The target is the MJ1316 RNA cyclic group end recognition domain-containing protein from a Thermoprotei archaeon.

Target sequence: MTCVFYKYVVFRLRDFFNKVIWDPRERPEDYVVIFLSRGAPDDREIVSLKNLIKVYHRGFEIRTESGVKYIPFHRIIRIVNIREGKIIFSSPRLDKRDDEARKG

Starting antibody Fv, numbered sequentially along each chain: VH: QVQLVQSGAEVKKPGASVKLSCKASGYISIVDFIHWVRQAPGQSLEWLGWINLNTGATQYSQKFQDRVTITRDTSARTSYMELSSLRSGDTAVYFCARRNLLSPGYYLDYWGKGTLVTVSS VL: DIQMTQSPDSLAVSLGERATINCKSSQSLFFDVDGKNRLAWYQQKPGQPPKVLIYWASRRESGVPDRFSASGSGTDFTLTISSLQAADVAVYYCHQYLELPTTFGQGTKVEIK

Predicted structure:
């Protein structure tokens, strides 16, 4: 289950990031990515895809205040569209881990 | 934590406009959205629209889009909602509420106390 | 637009007894992106704004007593108060936040019998 689902998640994210960087009709500034970042407040960091540089098989490069950072897809917690006010991706593993609940 | 402080009650005549305010205390990020929702006496809640205080982006209920305008003052962390061409059916308590797209459930979690608008001749 | 229908419109329950409120949506509230149902339950007392009790159809918000529970998925949802207390007298709303316009049920008034 986890292994298969992880592969599916990575595949969809790569397609999404490629669409954002290469489709001229996409507005990268509409997208915000929240990812796991040890040491940051609440172990989370936020970046705008306005600063997206390059997409790899398993992650992406983003320009931050401290320079260029590589972020693996598996560290992504959520992706939101701030123009539409919608969540477009939620990590099955990371977004559920803060929930203590055994939700069935 | 966020606290939403709303302006005081208003009494208006039919045909007038009203402009209500909602000031956020505490941190408001680019993933925070201020929603406007009204409740007529004895009735359920009805969504009017939202604004992102950081980007200025808005979306409106199709029912109200011709009469409602939602604006902001970013430096004051304040949203305004103006409803024009008032009629007696617009008598309601008008709430502002926050949705944060980073919160676990991202429901409307912080609500103002509401502003009563009474439209009477 | 997604219509939300609650039943009953009002409910009188003796102290310590169980109150059950049902909510039905005109469309599925399941959000396949994260596997969660975009359904919340709110409590509203006179002169106050709504207060969230449950989100994701079944998850109790922090600080909400254990006597509140909820279940359901897709289009059919239930809020249960296992042992009604005087403080639970209020109007209860289900709320879909899957898509805009975000919509509420008509409300269920809970009273002590």
């Amino acid at each position: 289950m986890t292994c298969v689902f992880y592969k599916y998640v990575v595949f969809r994210l790569r397609d999404f990031f490629n669409k954002v960087i290469w489709d001229p009709r996409e507005r990268p500034e509409d997208y915000v990515v929240i990812f796991l970042s040890r040491g940051a407040p609440d172990d989370r960091e936020i970046v705008s895809l306005k600063n997206l540089i390059k997409v790899y098989h398993r992650g992406f490069e983003i320009r931050t205040e401290s320079g260029v950072k590589y972020i693996p897809f598996h560290r992504i917690i959520r992706i939101v569209n701030i123009r539409e006010g919608k969540i477009i991706f939620s990590s099955p593993r990371l977004d559920k881990r803060d929930d203590e609940a055994r939700k069935g | 934590q966020v606290q939403l402080v709303q302006s005081g009650a208003e009494v208006k005549k039919p045909g007038a406009s009203v402009k209500l305010s909602c000031k956020a205390s505490g941190y408001i990020s680019i993933v925070d959205f201020i929603h406007w929702v009204r409740q007529a006496p004895g009735q359920s809640l009805e969504w009017l629209g939202w604004i992102n205080l950081n980007t200025g982006a808005t979306q409106y209920s199709q029912k109200f889009q011709d009469r409602v305008t939602i604006t902001r003052d970013t430096s004051a962390r304040t949203s305004y909602m103006e409803l024009s061409s008032l009629r007696s059916g617009d008598t309601a308590v008008y709430f502002c509420a926050r949705r944060n797209l980073l919160s676990p459930g991202y429901y409307l979690d912080y609500w103002g106390k509401g502003t009563l608008v009474t439209v009477s001749s | 637009d997604i219509q939300m229908t609650q039943s009953p419109d009002s409910l009188a329950v003796s102290l310590g007894e169980r109150a059950t409120i049902n909510c039905k949506s005109s469309q599925s509230l399941f959000f396949d992106v994260d596997g969660k149902n975009r359904l919340a339950w709110y409590q509203q007392k006179p002169g106050q704004p709504p207060k969230v009790l449950i989100y994701w159809a079944s998850r109790r918000e922090s600080g909400v007593p254990d006597r509140f529970s909820a279940s359901g998925s897709g289009t059919d949802f239930t809020l249960t108060i296992s042992s009604l207390q005087a403080a639970d007298v209020a109007v209860y709303y289900c709320h879909q936040y899957l898509e805009l316009p975000t919509t509420f049920g008509q409300g269920t008034k809970v009273e002590i019998k």

All structures and binding outcomes here are computer predictions based on a model's rating of the interface, and none is measured.

Variant 1 combines VH W50L in CDR-H2 with VH L101I in CDR-H3, and is computed to be highly unfavorable. In the starting design, VH W50 lies against target R83 and E84, while VH L101 rests on target V80, G85 and K86 and forms a backbone hydrogen bond to R78. The variant has no reliably modelled binding position. Losing the broad indole ring or moving the side-chain branch closer to the backbone could each spoil the fit, and the starting design is kept.

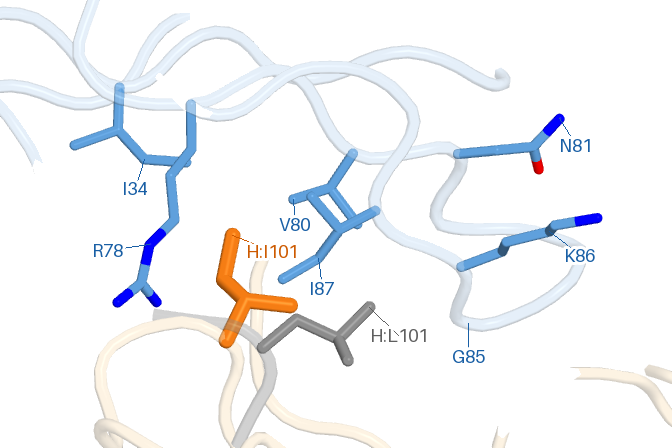
VH L101I near target R78, V80, G85 and K86, with the old side chain in gray, the new one in orange and target residues in blue. In every panel, a dashed line is a polar contact in that particular model; the text goes by what most predictions agree on, which may be fewer bonds.

Variant 2 carries VH F33Y in CDR-H1 and VH N52S in CDR-H2. The calculation strongly disfavors it. VH F33 originally covers target I82 and G85, whereas VH N52 only grazes I82. A tyrosine hydroxyl may be hard to accommodate against this nonpolar patch, but the model cannot place the variant with confidence, and the serine may also contribute.

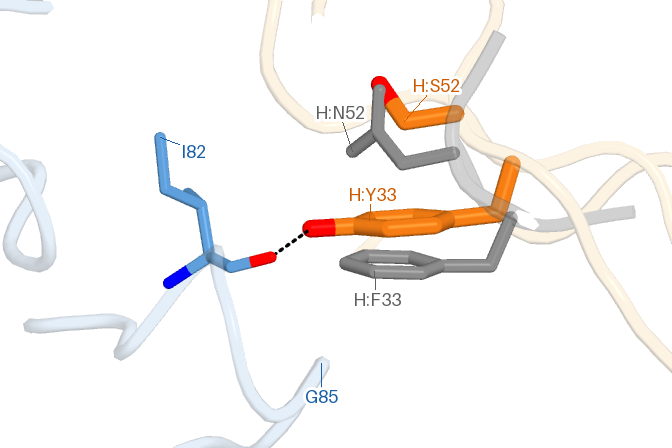
VH F33Y and VH N52S with target I82 and G85.

In variant 3, VH I30Y in CDR-H1 is paired with VL D34Y in CDR-L1, and the modelled interaction gets much weaker. Before mutation, VH I30 makes a hydrophobic contact with target V32, and VL D34 is at the very edge of contact with target S90. No dependable complex emerges afterward. The bulky rings might crowd the interface, and the pair also removes a negative charge, so the cause remains open.

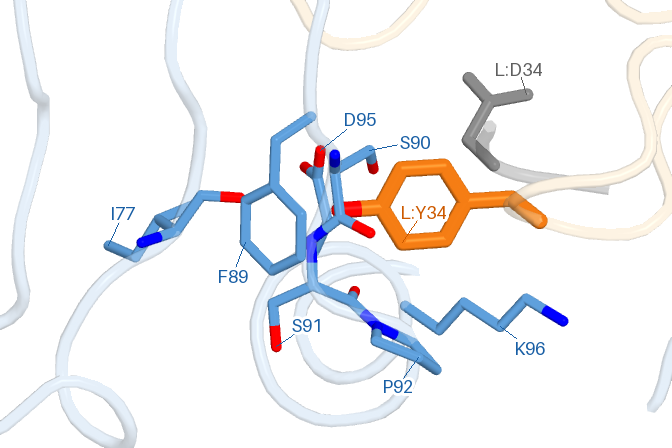
VL D34Y overlaid on the earlier design's pose, near target F89, S90, P92 and K96.

Variant 4, VH I30T with VH L101I, is far inferior to the starting design by the score. Threonine puts a smaller, more polar side chain where VH I30 meets target V32, and isoleucine reshapes the residue lying on target V80, G85 and K86. The binding geometry becomes uncertain, so neither mutation can be singled out.

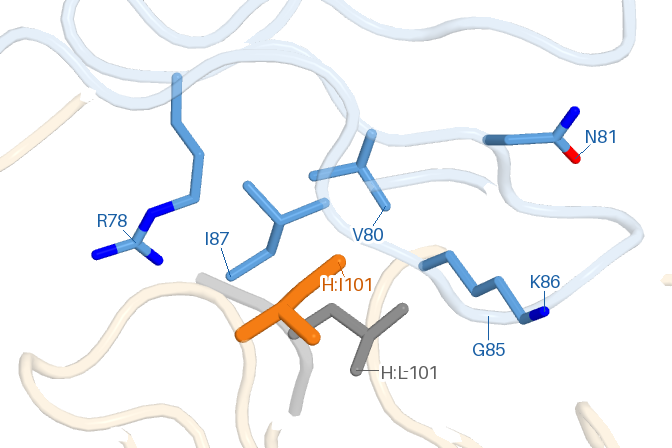
VH L101I beside target R78, V80, G85 and K86.

For variant 5, which joins VH Q59E in CDR-H2 to VH L101I, the predicted effect is strongly negative. VH Q59 only brushes target R83 and E84, where a new carboxylate could meet either attraction or repulsion. Again the model settles on no convincing arrangement. The recurrence of VH L101I in such variants casts suspicion on it, although it has a companion mutation each time.

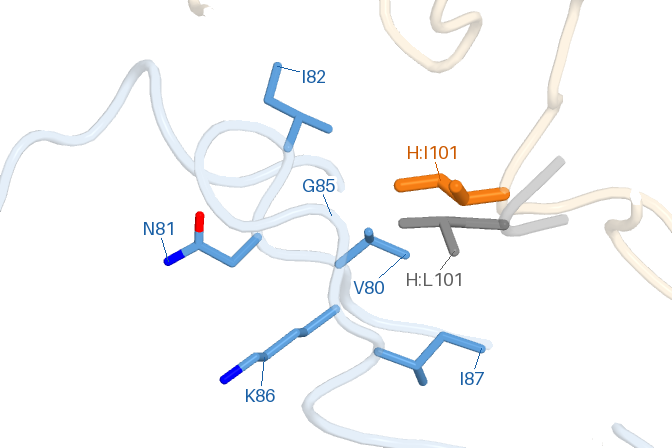
VH L101I among target V80, G85, K86 and I87.

Variant 6 introduces VH L101R and VL D34S, and is heavily disfavored by the calculation. A long, charged side chain replaces the leucine on target V80, close to the basic R78 and K86, while the aspartate near target S90 becomes neutral. Both mutations make the binder more positive, which plausibly suits this surface poorly. No trustworthy structure is available to check that explanation.

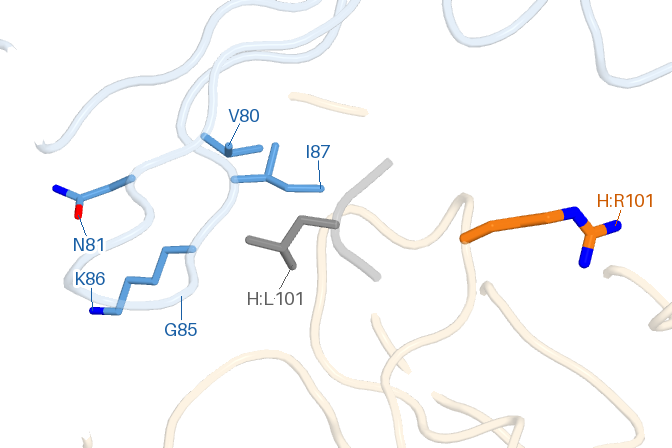
VH L101R superimposed on the earlier design's pose, with target V80, G85, K86 and I87.

Variant 7 changes adjacent CDR-H3 residues through VH L101Y and VH L102G. Its modelled interaction gets far weaker. The original leucines both hydrogen-bond to target R78 through the backbone, and VH L102 also sits on the strand residues I34 and I46 of the target. Glycine removes that hydrophobic side chain and adds flexibility, while tyrosine needs more room than leucine. Either could explain why the variant finds no well-defined position. The starting design remains the best design so far.

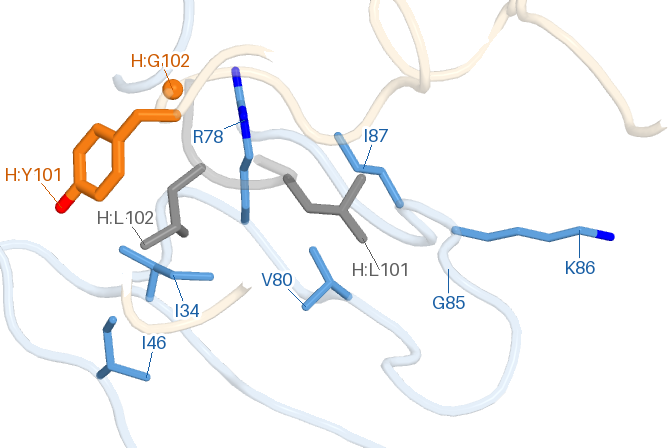
VH L101Y and VH L102G mapped onto the earlier design's pose, with target I34, I46, R78 and V80.

Variant 8 combines VH Y107T in CDR-H3 with VL K36E in CDR-L1, and is computed to be favorable. Neither original residue has a persistent target contact, and VH T107 still has none. VL E36, however, lies against target K96 and forms a salt bridge with it, and VL D34 gains a backbone hydrogen bond to the same lysine. VH W50 loses target R83, and VH L101 loses K86. Turning a possible repulsion into an attraction is the likeliest explanation, though an indirect effect of the threonine cannot be excluded. Both mutations are carried forward.

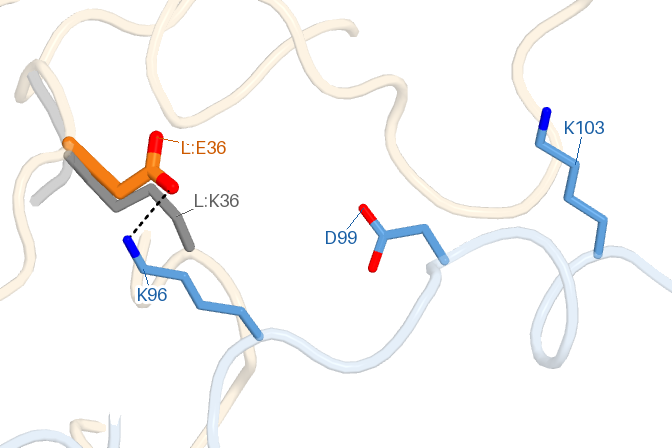
VL K36E with target K96, D99 and K103.

Variant 9 adds VL R38Q in CDR-L1 and is superior to the best design so far by the score. The arginine makes only marginal contact with target I87, and the glutamine makes no lasting contact. Elsewhere, VL V33 now reaches target I87 and VH W50 reaches G85, while the salt bridge from VL R59 to target D99 disappears. Removing a long, positive side chain may let neighboring residues settle against a surface rich in basic groups. The predicted gain belongs to this single mutation, which is retained.

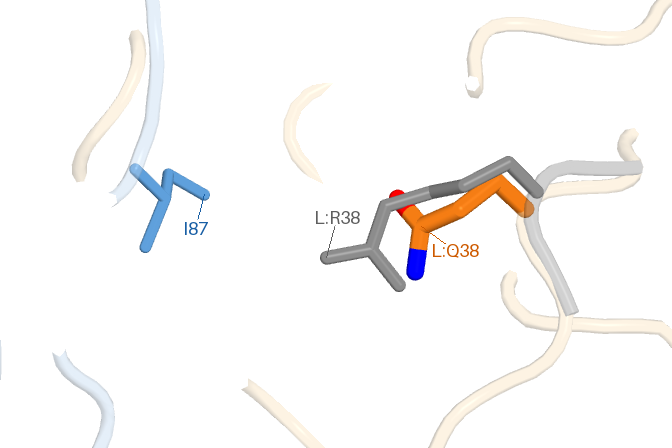
VL R38Q and target I87.

Variant 10, VL S58D in CDR-L2, leaves the predicted interaction essentially unchanged. Neither serine nor aspartate engages the target consistently. An added negative charge appears to offer little when it has no partner within reach, and the mutation is not kept.

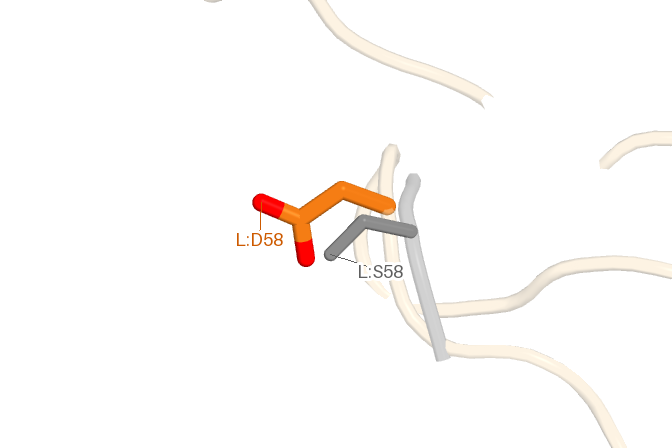
VL S58D, with no target residue close enough to be drawn.

Variant 11 pairs VH L101I with VL E36L, and the predicted effect is negative. VL L36 gives up the salt bridge to target K96 and lies on P92 instead. VH I101 keeps the backbone hydrogen bond to target R78 and the contact with V80, but exchanges G85 for I87. The binder shifts: VH S103 loses its backbone hydrogen bond to R78, while VH V31, P104 and Y106 pick up target I34, D95 and S90, respectively. Isoleucine can thus occupy VH 101 in this background, although the new contacts apparently do not offset the losses. Variant 9 remains the best design so far.

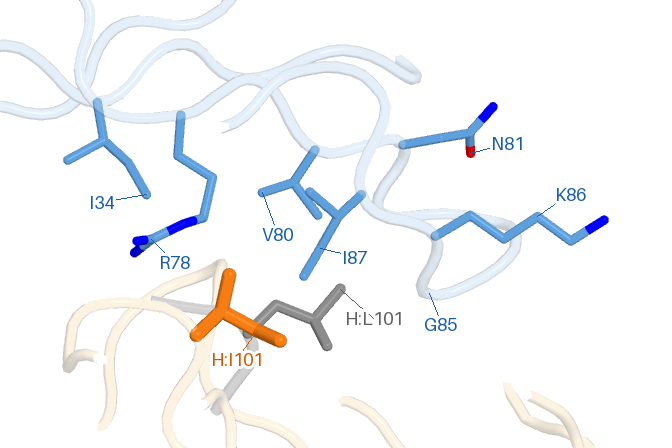
VH L101I in the vicinity of target R78, V80, G85 and I87.

With VH V31Y in CDR-H1, variant 12 is computed to be about neutral. The valine touches target V32, whereas the longer tyrosine reaches I46. VH L102 also gains target V80, and VL D34 and W56 gain P92. These extra contacts bring no clear predicted benefit, perhaps because the mutation mainly trades one hydrophobic partner for another. Valine stays.

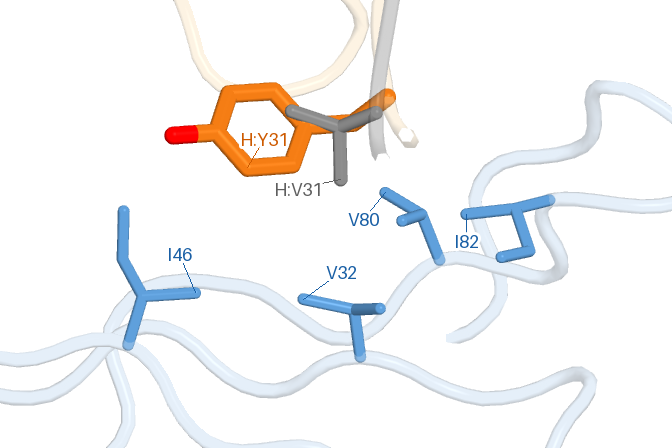
VH V31Y with target V32, I46, V80 and I82.

Variant 13 contains VH L101R and the CDR-L1 mutation VL G35D. It is far inferior by the score. Arginine again replaces the leucine on target V80 and G85, and aspartate replaces a flexible glycine that only skirts target K96. The complex cannot be modelled with confidence. The similar result in variant 6 suggests that arginine is poorly tolerated at VH 101, though losing the glycine could also strain its loop.

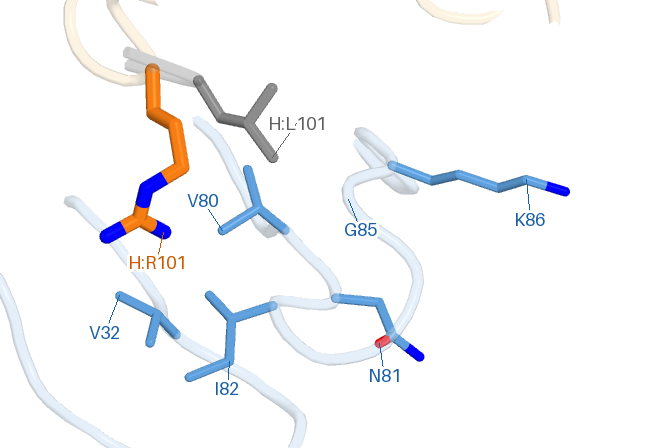
VH L101R placed on the earlier design's pose, near target V80, I82, G85 and K86.

Variant 14 makes the CDR-H3 mutations VH S103Y and VH Y106D, and the modelled interaction gets stronger. VH S103 previously offered a backbone hydrogen bond to target R78. In its place, VH Y103 lies against target D42 and R44 and hydrogen-bonds to D42. VH D106 exchanges the former tyrosine's packing on target R78 and I87 for a salt bridge with R78. VH P104 gains target K96 and R97, VH V31 moves from target V32 to V80, and VH L101 loses G85. The ring's longer reach and the charge pairing may both help, but their contributions are not separated. This becomes the best design so far.

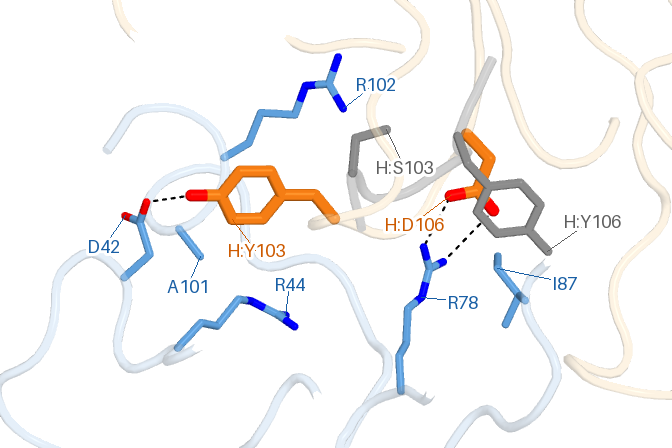
VH S103Y and VH Y106D with target D42, R44, R78 and I87.

Variant 15, VH D106E, is neither favored nor disfavored by the calculation. The longer glutamate preserves the salt bridge with target R78 and also touches I87. VH L101 regains target G85, and VH L102 adds a backbone hydrogen bond to R44. The carboxylate seems to matter more than the length of the side chain, and aspartate is retained.

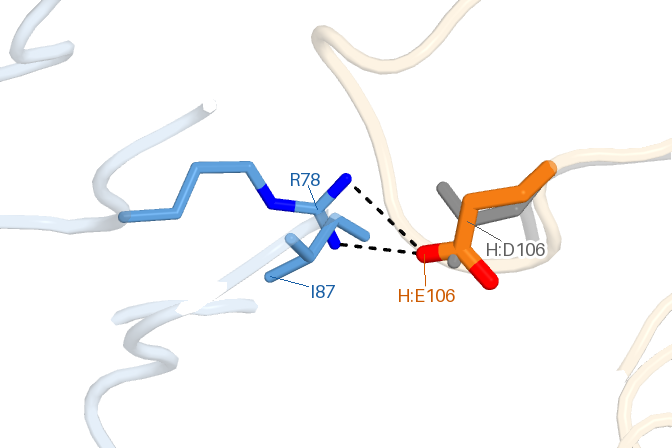
VH D106E with target R78 and I87.

Variant 16 combines VH I30H with VL W56F in CDR-L2, and the predicted effect is negligible. Histidine reduces the isoleucine's packing on target V32 and I82 to a glancing contact, while VH V31 returns to V32, possibly compensating. VL W56 is only on the fringe of target R78 and D95, and phenylalanine stays just within reach of R78. Neither mutation is adopted.

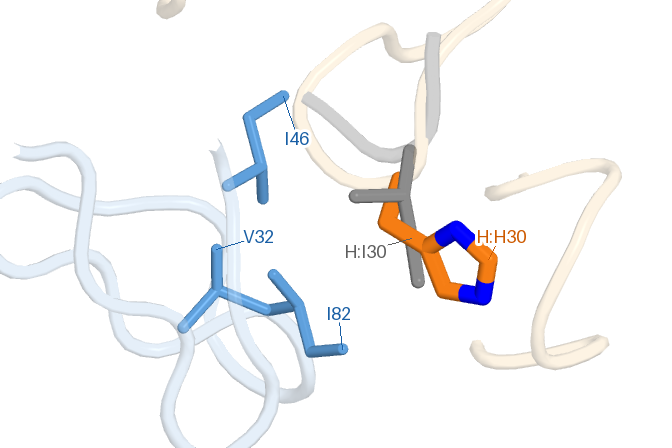
VH I30H near target V32, I46 and I82.

Variant 17 carries VH G56D and VH A57L in CDR-H2, and is on a par with the best design so far by the score. VH 56 stays clear of steady contact as either residue. Alanine at VH 57 hardly reaches target I82 and R83, whereas leucine rests on R83, and VH Q59 gains a hydrogen bond to that residue's backbone. VH W50, however, loses target E84 and G85. The gains and losses along this target loop may cancel, and the pair is not kept.

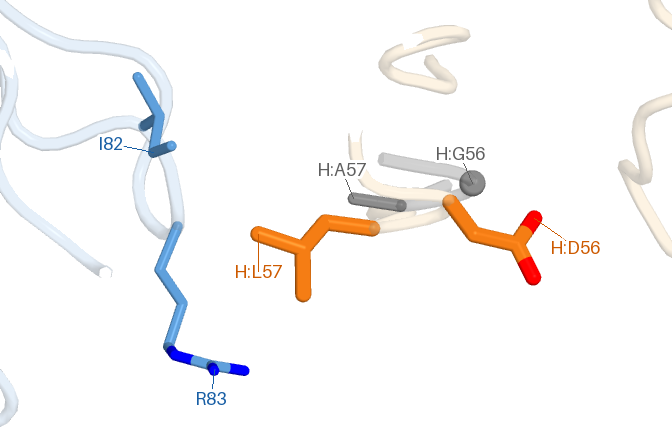
VH G56D and VH A57L with target I82 and R83.

The best design overall is variant 14, which carries VH S103Y, Y106D and Y107T together with VL K36E and R38Q. It is far superior to the starting design by the score, and its interface is predicted with confidence.

Final sequence: VH: QVQLVQSGAEVKKPGASVKLSCKASGYISIVDFIHWVRQAPGQSLEWLGWINLNTGATQYSQKFQDRVTITRDTSARTSYMELSSLRSGDTAVYFCARRNLLYPGDTLDYWGKGTLVTVSS VL: DIQMTQSPDSLAVSLGERATINCKSSQSLFFDVDGENQLAWYQQKPGQPPKVLIYWASRRESGVPDRFSASGSGTDFTLTISSLQAADVAVYYCHQYLELPTTFGQGTKVEIK

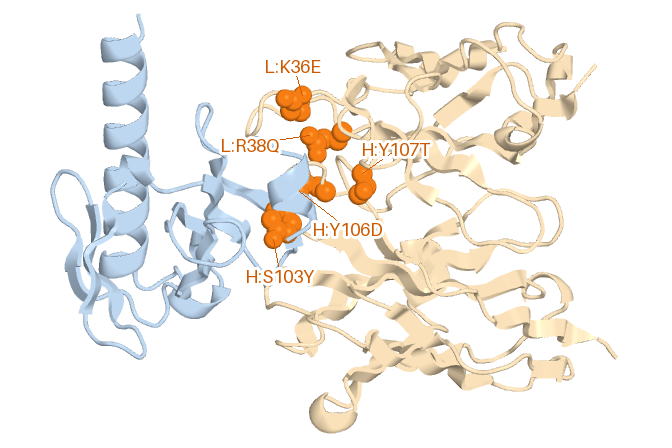
The whole final complex, with the target in pale blue, the binder in pale orange and side chains that differ from the start as orange spheres.

The predictions favor a binder that covers the target's hydrophobic strand residues and complements the charges around them. CDR-H3 carries the center of the interface. Leucine is preferred at VH 101, on target V80 and I87 with a backbone hydrogen bond to R78, and at VH 102, on target I34, R44 and I46. Tyrosine at VH 103, reaching target D42 and R44, is favored together with aspartate or glutamate at VH 106, paired with R78. VH P104 lies along target D95, K96 and R97.

Around this center, the modelled interface uses nonpolar side chains: VH I30, V31 and F33 over target V32, V80, I82 and G85, VH W50 on target E84 and G85, and VL V33 on target I87, I88 and F89. VH 30 and 31 tolerate some substitutions. VL Y55 in the framework rests on target R97, and VL E61 forms salt bridges with R97 and R102. The calculations also favor a less positive CDR-L1, with glutamine at VL 38 and glutamate at VL 36, although the latter's salt bridge to target K96 is not among the final design's main contacts.

The predictions argue most consistently against replacing VH L101, especially with arginine. They also advise caution with VH F33, W50 and L102, although all these positions are changed only in combination with other mutations. Acidic residues without a nearby partner, and larger side chains that merely exchange peripheral contacts, bring no computed gain.